# An antibody Fv against citrate lyase acyl carrier protein

The binder covers a surface of bacterial citrate lyase acyl carrier protein made mostly of β-strands, where nonpolar side chains lie among charged and polar ones.

Target sequence: MTPKFKAQAGTFESSDIMILIEPVQPDTGRQVDISSTVILQFEADITKTIIQVLDELEIKDVHLIAKDKGALNQTIRARVETAIKRSLGIQKGTL

Starting Fv: VH: QITLKESGPTLVKPTQTLTLTCTFSGFSADDSQLAISWIRQPPGKALEWLASIYFKGFKYYNPSLKSRLTVTKDTSKNQVVLTMTNMDPVDTATYYCARSRLRIFDYWGQGTLVTVSS VL: DIQMTQSPSSLSTSVGDRVTITCRASQDIRWGLAWYQQKPGKAPKLLIYDADTLQSGVASRFSGSGSGTDFTFTISSLQPEDVATYFCQQNDYLPLTFGQGTKLEIK

Predicted starting complex, target first:
Amino acid sequence: MTPKFKAQAGTFESSDIMILIEPVQPDTGRQVDISSTVILQFEADITKTIIQVLDELEIKDVHLIAKDKGALNQTIRARVETAIKRSLGIQKGTL
Amino acid sequence: QITLKESGPTLVKPTQTLTLTCTFSGFSADDSQLAISWIRQPPGKALEWLASIYFKGFKYYNPSLKSRLTVTKDTSKNQVVLTMTNMDPVDTATYYCARSRLRIFDYWGQGTLVTVSS
Amino acid sequence: DIQMTQSPSSLSTSVGDRVTITCRASQDIRWGLAWYQQKPGKAPKLLIYDADTLQSGVASRFSGSGSGTDFTFTISSLQPEDVATYFCQQNDYLPLTFGQGTKLEIK
């Protein structure tokens, strides 16, 4: 599946993560950009969690931007899932 | 020390193609979250984003100029090349390359003034 | 495209004064705002990103605030070396867009 719409989920509040989705052309691959208030080692763990959700949703082509303020893994998963579903037109919303 | 430097012609005639090279050092082209971006500033005017190329190969162009712009990379030479076709006097500006992460520009080259006139 | 409007266009004030510059986005950009300093004949320098986060190595007299559409940049006590043009930039939407700048001078 390939995202069709710009979409976002989450907030820029403490213990949350803001996810932005930019559609890309098929066969482009994935670009995942992360900013976080945690140390560099935990950024790798955040990336891994995001990639797991993209794998589960079978998203091969996307640009995802994540701005984290210390979200738990379960929050990260939920925000990524919601943003992706919005970008596919499955959950309507532009916030 | 992170550095970027723009090189190319400083005078171009209308209708010609501009080719600018950004040579960078002090950071790894292995970081997939980094991009090199091109931004221009006409004399006395606002900065205008032109294009970005991520080291992984993703490319983005300003839609208003997309038909005229091409950005390419040669990571073995630490270079990024911008090509802009059909130059016009309104394209006279200082052209910068910059390192970008998360769509912000944390390190900039010194810029090169490109004048387009007959 | 998201239009970024700065106010004022120029400002002249004294060393030690508090300086305030505003930036307004034409639509909600949440926290996706950066501030840059550009001295004459020089490239811009990143000061603040994510509206309120100070870039590493930047003096603490610089600060930013705001969210949504209205943003403020502040110099708590103006120093002689702060004479420059200051720009805001939004990074939530493509194309990336900049404010027209605010020229800051010392009386």

All structures and effects on binding are computed, not measured. Numbering is sequential along each chain and follows no antibody scheme. Binder residues are marked heavy or light, and each mutant is compared with its parent, the best design so far.

## 1. Light p.Arg30Asp

Light Arg30, in CDR-L1, rests against target Gln8 and Met18. The aspartate mutant is predicted to be a worse binder than the parent, which stays. Its pose is too uncertain to interpret, though a short, charged side chain may be a poor neighbour for methionine.

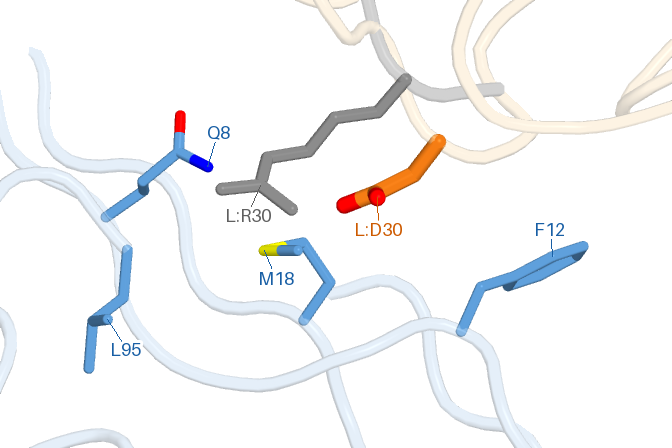
Light p.Arg30Asp, with the old side chain gray, the new one orange, and target Gln8, Phe12 and Met18 blue. Here and below, any dashes link polar atoms that lie close in one sampled model; the description keeps to bonds found in a majority of the models.

## 2. Light p.Trp31Phe/p.Asn91Asp

Light Trp31 (CDR-L1) lies against target Phe12 and Met18, while light Asn91 (CDR-L3) grazes target Lys67. The double mutant is expected to engage the target far more tightly and becomes the parent.

Light Phe31 keeps the target Phe12 contact, light Asp91 forms a salt bridge with target Lys67, and light Asp50 now packs against that lysine. The smaller ring may fit better or the charge pair may help; this mutant cannot separate the two.

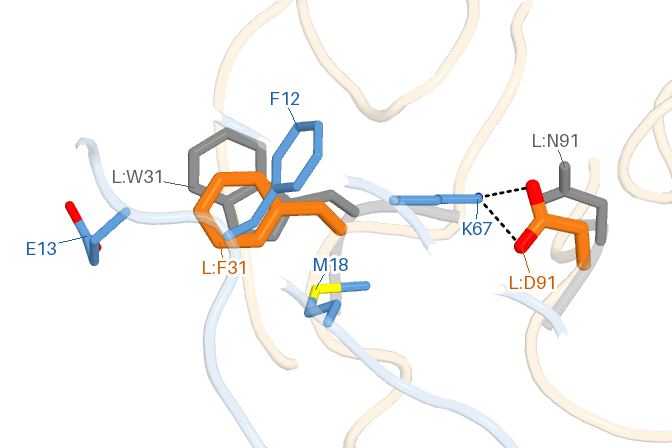
Light p.Trp31Phe/p.Asn91Asp with target Phe12, Glu13, Met18 and Lys67.

## 3. Heavy p.Arg103Trp

Heavy Arg103, in CDR-H3, lies across target Glu22 and Ile65 and forms a salt bridge with the glutamate. Tryptophan hurts predicted binding badly and is not kept. No reliable pose emerges, so lost charge and added bulk are only plausible causes.

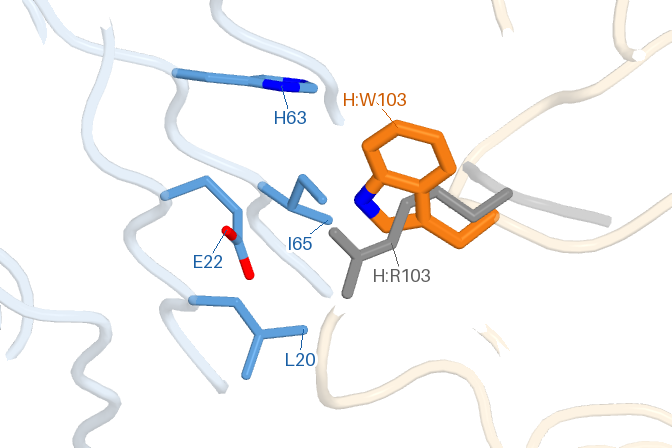
Heavy p.Arg103Trp with target Leu20, Glu22, His63 and Ile65.

## 4. Light p.Arg30Val

In this parent, light Arg30 touches target Gln8 and Met18 and hydrogen-bonds to the glutamine. The substitution increases computed affinity and is carried forward.

Light Val30 sits against target Met18, while light Phe31 leaves target Phe12 for Met18, Leu20 and Ile65. Since aspartate is also short, valine's nonpolar character probably matters here.

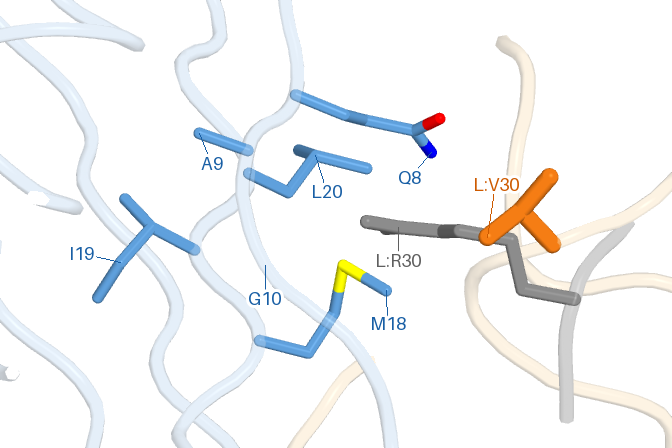
Light p.Arg30Val with target Gln8, Met18 and Leu20.

## 5. Heavy p.Gln33Val/light p.Asp92Val

Heavy Gln33 (CDR-H1) contacts target Asp33 and hydrogen-bonds to the backbone of target Ile34. Light Asp92 (CDR-L3) makes a salt bridge with target Lys6 and a hydrogen bond to target Gln8. With both valines introduced, the prediction is severe impairment, so the parent stays.

Heavy Val33 scarcely reaches the target, light Val92 meets target Met18, and several CDR-H2 contacts shift. The lost polar bonds probably explain the cost, but neither substitution is tested alone.

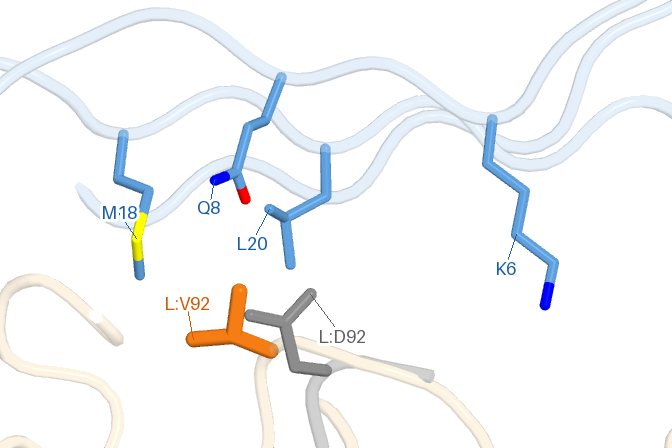
Light p.Asp92Val with target Lys6, Gln8, Met18 and Leu20.

## 6. Heavy p.Phe58Leu

Heavy Phe58, in CDR-H2, covers target Val24 and the stretch from Thr28 to Gln31. The leucine mutant is modelled as a better binder and becomes the parent.

Heavy Leu58 touches target Val24, Gln31 and His63, and heavy Arg103 gains packing against target Glu22. Leucine covers less of the target but may settle more comfortably against the strands.

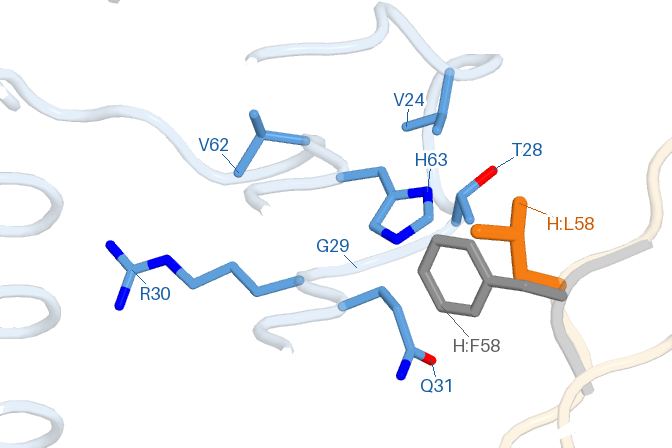
Heavy p.Phe58Leu with target Val24, Thr28 to Gln31, and His63.

## 7. Light p.Asp91Asn

Light Asp91 pairs with the charge of target Lys67. With asparagine restored, the binder is predicted to hold the target about as tightly as the parent, so aspartate stays.

Light Asn91 only brushes the lysine, and heavy Leu102 loses contact with target Ile34. This salt bridge appears dispensable, suggesting that light p.Trp31Phe supplies most of the gain in mutant 2.

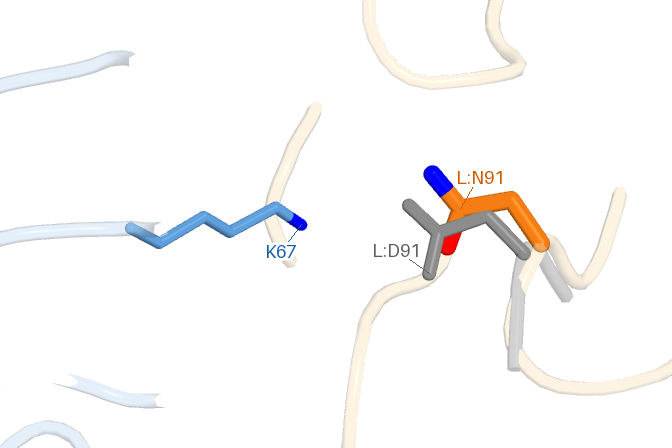
Light p.Asp91Asn with target Lys67.

## 8. Heavy p.Arg103Gly/light p.Tyr93Glu

Heavy Arg103 engages target Glu22 and Ile65, while light Tyr93 (CDR-L3) leans on target Lys6. Together the substitutions greatly hurt computed binding, and neither is kept.

Heavy Gly103 makes no lasting contact. Light Glu93 gains a salt bridge to target Lys6 as light Asp92 loses its own. Given mutant 3, the missing arginine is the likelier cause, though it is not isolated here.

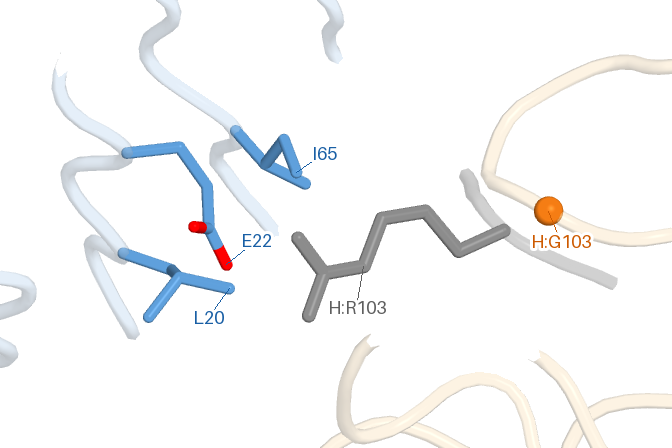
Heavy p.Arg103Gly with target Leu20, Glu22 and Ile65.

## 9. Heavy p.Arg103Met

Methionine replaces heavy Arg103, the partner of target Glu22 and Ile65. The change sharply decreases predicted affinity, and the parent stays.

Heavy Met103 only skims target His63 and Ile65, and the salt bridge from light Asp92 to target Lys6 also disappears. A long, flexible side chain seems insufficient without the positive charge.

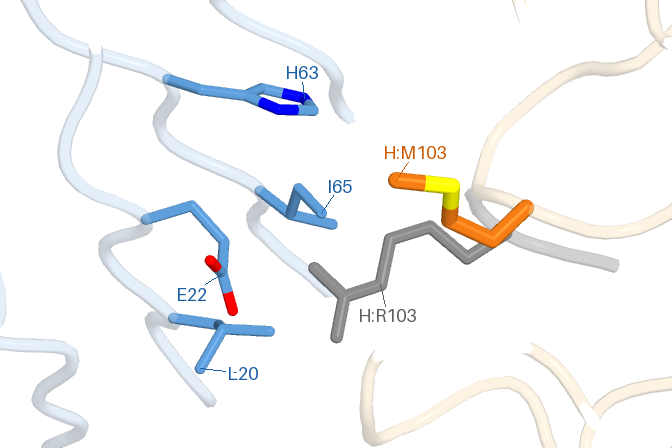
Heavy p.Arg103Met with target Leu20, Glu22, His63 and Ile65.

## 10. Heavy p.Leu58Phe/p.Leu102Ala

Heavy Leu58 contacts target Val24, Gln31 and His63, and heavy Leu102 (CDR-H3) lies along target Asp33, Ile34 and Ser35. If both are replaced, the computed verdict is impairment, so the leucines stay.

Heavy Phe58 resumes its earlier contacts, while heavy Ala102 hardly reaches the strand. Reversing mutant 6 could explain the decline by itself, leaving the alanine's share uncertain.

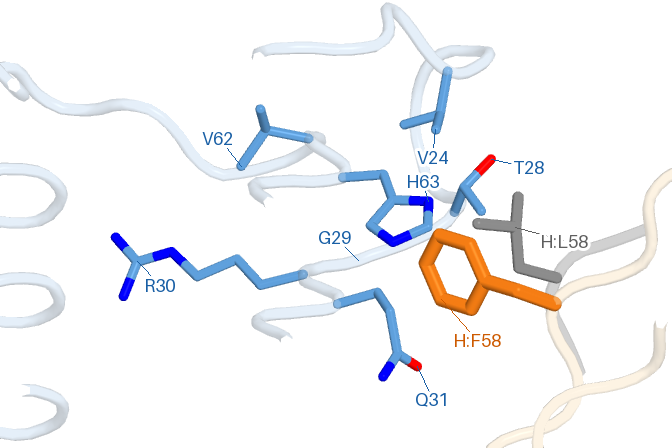
Heavy p.Leu58Phe with target Val24, Thr28 to Gln31, and His63.

## 11. Light p.Tyr93Ser

Light Tyr93 rests on target Lys6. The serine mutant is predicted to be about as good a binder as the parent, which is retained. Light Ser93 hydrogen-bonds to the same lysine, so either the ring adds little or the new bond compensates.

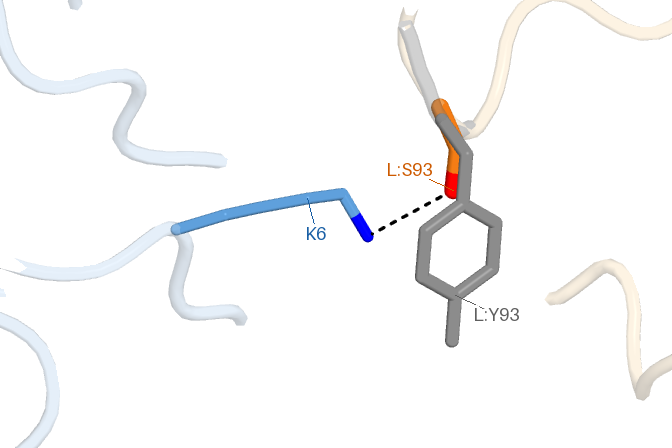
Light p.Tyr93Ser with target Lys6.

## 12. Heavy p.Gln33Trp/light p.Tyr93Asp

Heavy Gln33 touches target Asp33 and bonds to the target Ile34 backbone; light Tyr93 contacts target Lys6. The mutant is expected to bind less tightly and is set aside.

Heavy Trp33 bonds to the target Val32 backbone instead and lies against target Asp33 and Ile34. Light Asp93 forms a salt bridge with target Lys6 but also approaches target Glu22. The altered backbone bond, repulsion between the acids, or both could be responsible.

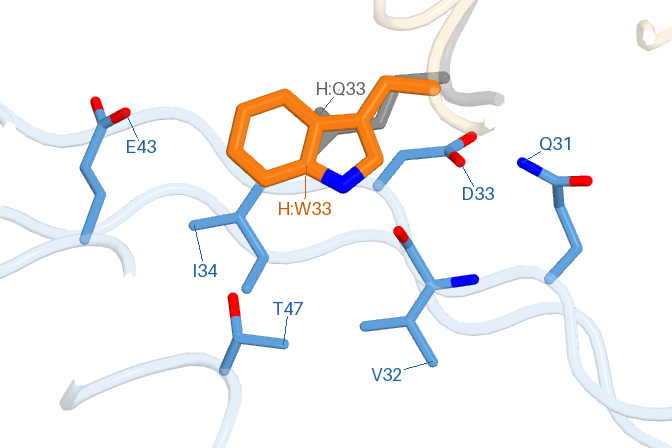
Heavy p.Gln33Trp with target Val32, Asp33 and Ile34.

## 13. Light p.Asp50Glu

Light Asp50, in CDR-L2, packs against target Lys67 and pairs with its charge. Glutamate neither clearly helps nor hurts modelled binding, so aspartate stays. Light Glu50 keeps those contacts and adds a salt bridge to target Lys69, whose benefit may be offset by the cost of ordering a longer side chain.

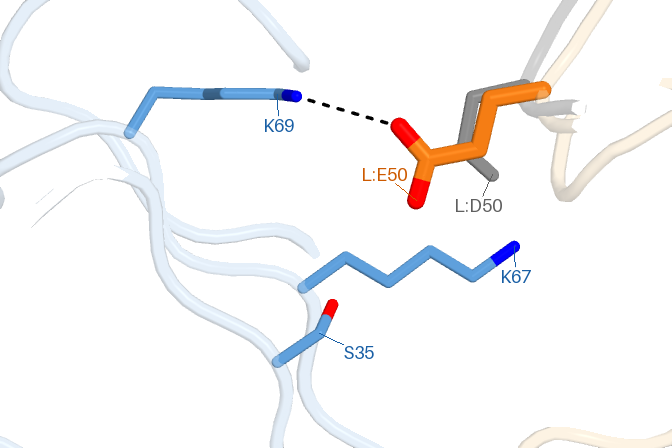
Light p.Asp50Glu with target Ser35, Lys67 and Lys69.

## 14. Light p.Phe31Leu

Light Phe31 covers target Met18, Leu20, Ile65 and Lys67, with a backbone hydrogen bond to the lysine. Leucine leaves predicted affinity essentially unaltered and is not adopted. Light Leu31 loses that bond and the methionine contact but keeps the remaining packing, which apparently needs no aromatic ring.

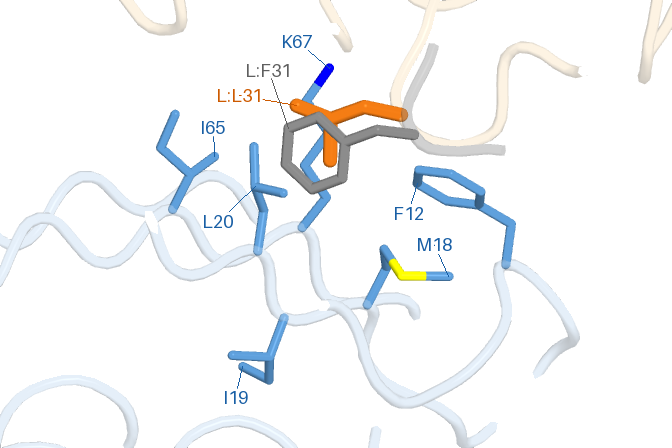
Light p.Phe31Leu with target Met18, Leu20, Ile65 and Lys67.

## 15. Light p.Leu94Trp

Light Leu94, in CDR-L3, touches target Glu22. With tryptophan introduced, the prediction is no appreciable change, and the parent stays. Light Trp94 meets the same glutamate while heavy Arg103 loses its packing there, so the added bulk seems to bring no net benefit.

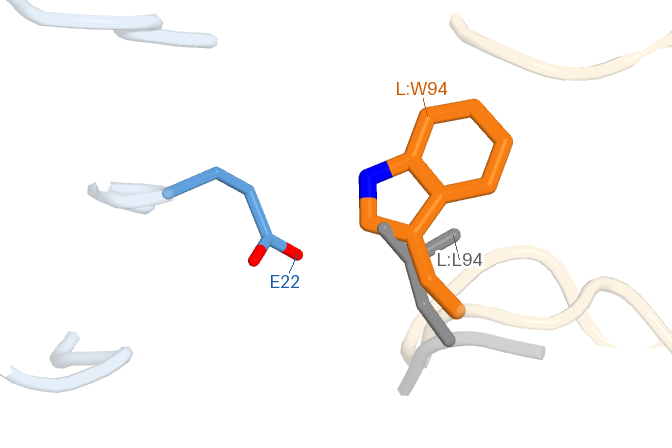
Light p.Leu94Trp with target Glu22.

## The final design and the target's preferences

The best design is mutant 6, carrying heavy p.Phe58Leu and light p.Arg30Val/p.Trp31Phe/p.Asn91Asp. It is predicted to bind far better than the start, and its interface is modelled with confidence.

Final Fv: VH: QITLKESGPTLVKPTQTLTLTCTFSGFSADDSQLAISWIRQPPGKALEWLASIYFKGLKYYNPSLKSRLTVTKDTSKNQVVLTMTNMDPVDTATYYCARSRLRIFDYWGQGTLVTVSS VL: DIQMTQSPSSLSTSVGDRVTITCRASQDIVFGLAWYQQKPGKAPKLLIYDADTLQSGVASRFSGSGSGTDFTFTISSLQPEDVATYFCQQDDYLPLTFGQGTKLEIK

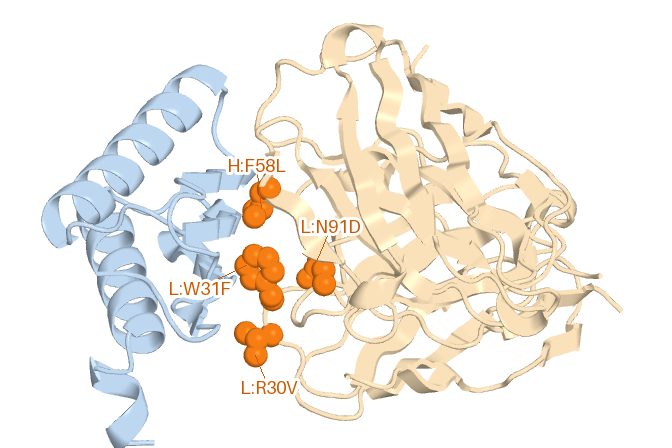
The final complex, with the target pale blue, the binder pale orange, and side chains that differ from the start as orange spheres.

The predictions most strongly favor arginine at heavy 103, opposite target Glu22; every mutant lacking it fares far worse. They also favor moderately sized nonpolar side chains: valine at light 30 beside target Met18, phenylalanine or leucine at light 31 over target Leu20 and Ile65, and leucine at heavy 58 near target Val24 and His63. Keeping heavy Gln33, heavy Leu102 and light Asp92 is favored too, though that evidence comes only from paired substitutions.

Light 50, 91, 93 and 94 tolerate the single substitutions tried, and extra salt bridges to target lysines bring no evident predicted gain. The changes to avoid are an acid at light 30, loss of the charge at heavy 103, and joint replacement of the polar side chains at heavy 33 and light 92 with nonpolar ones.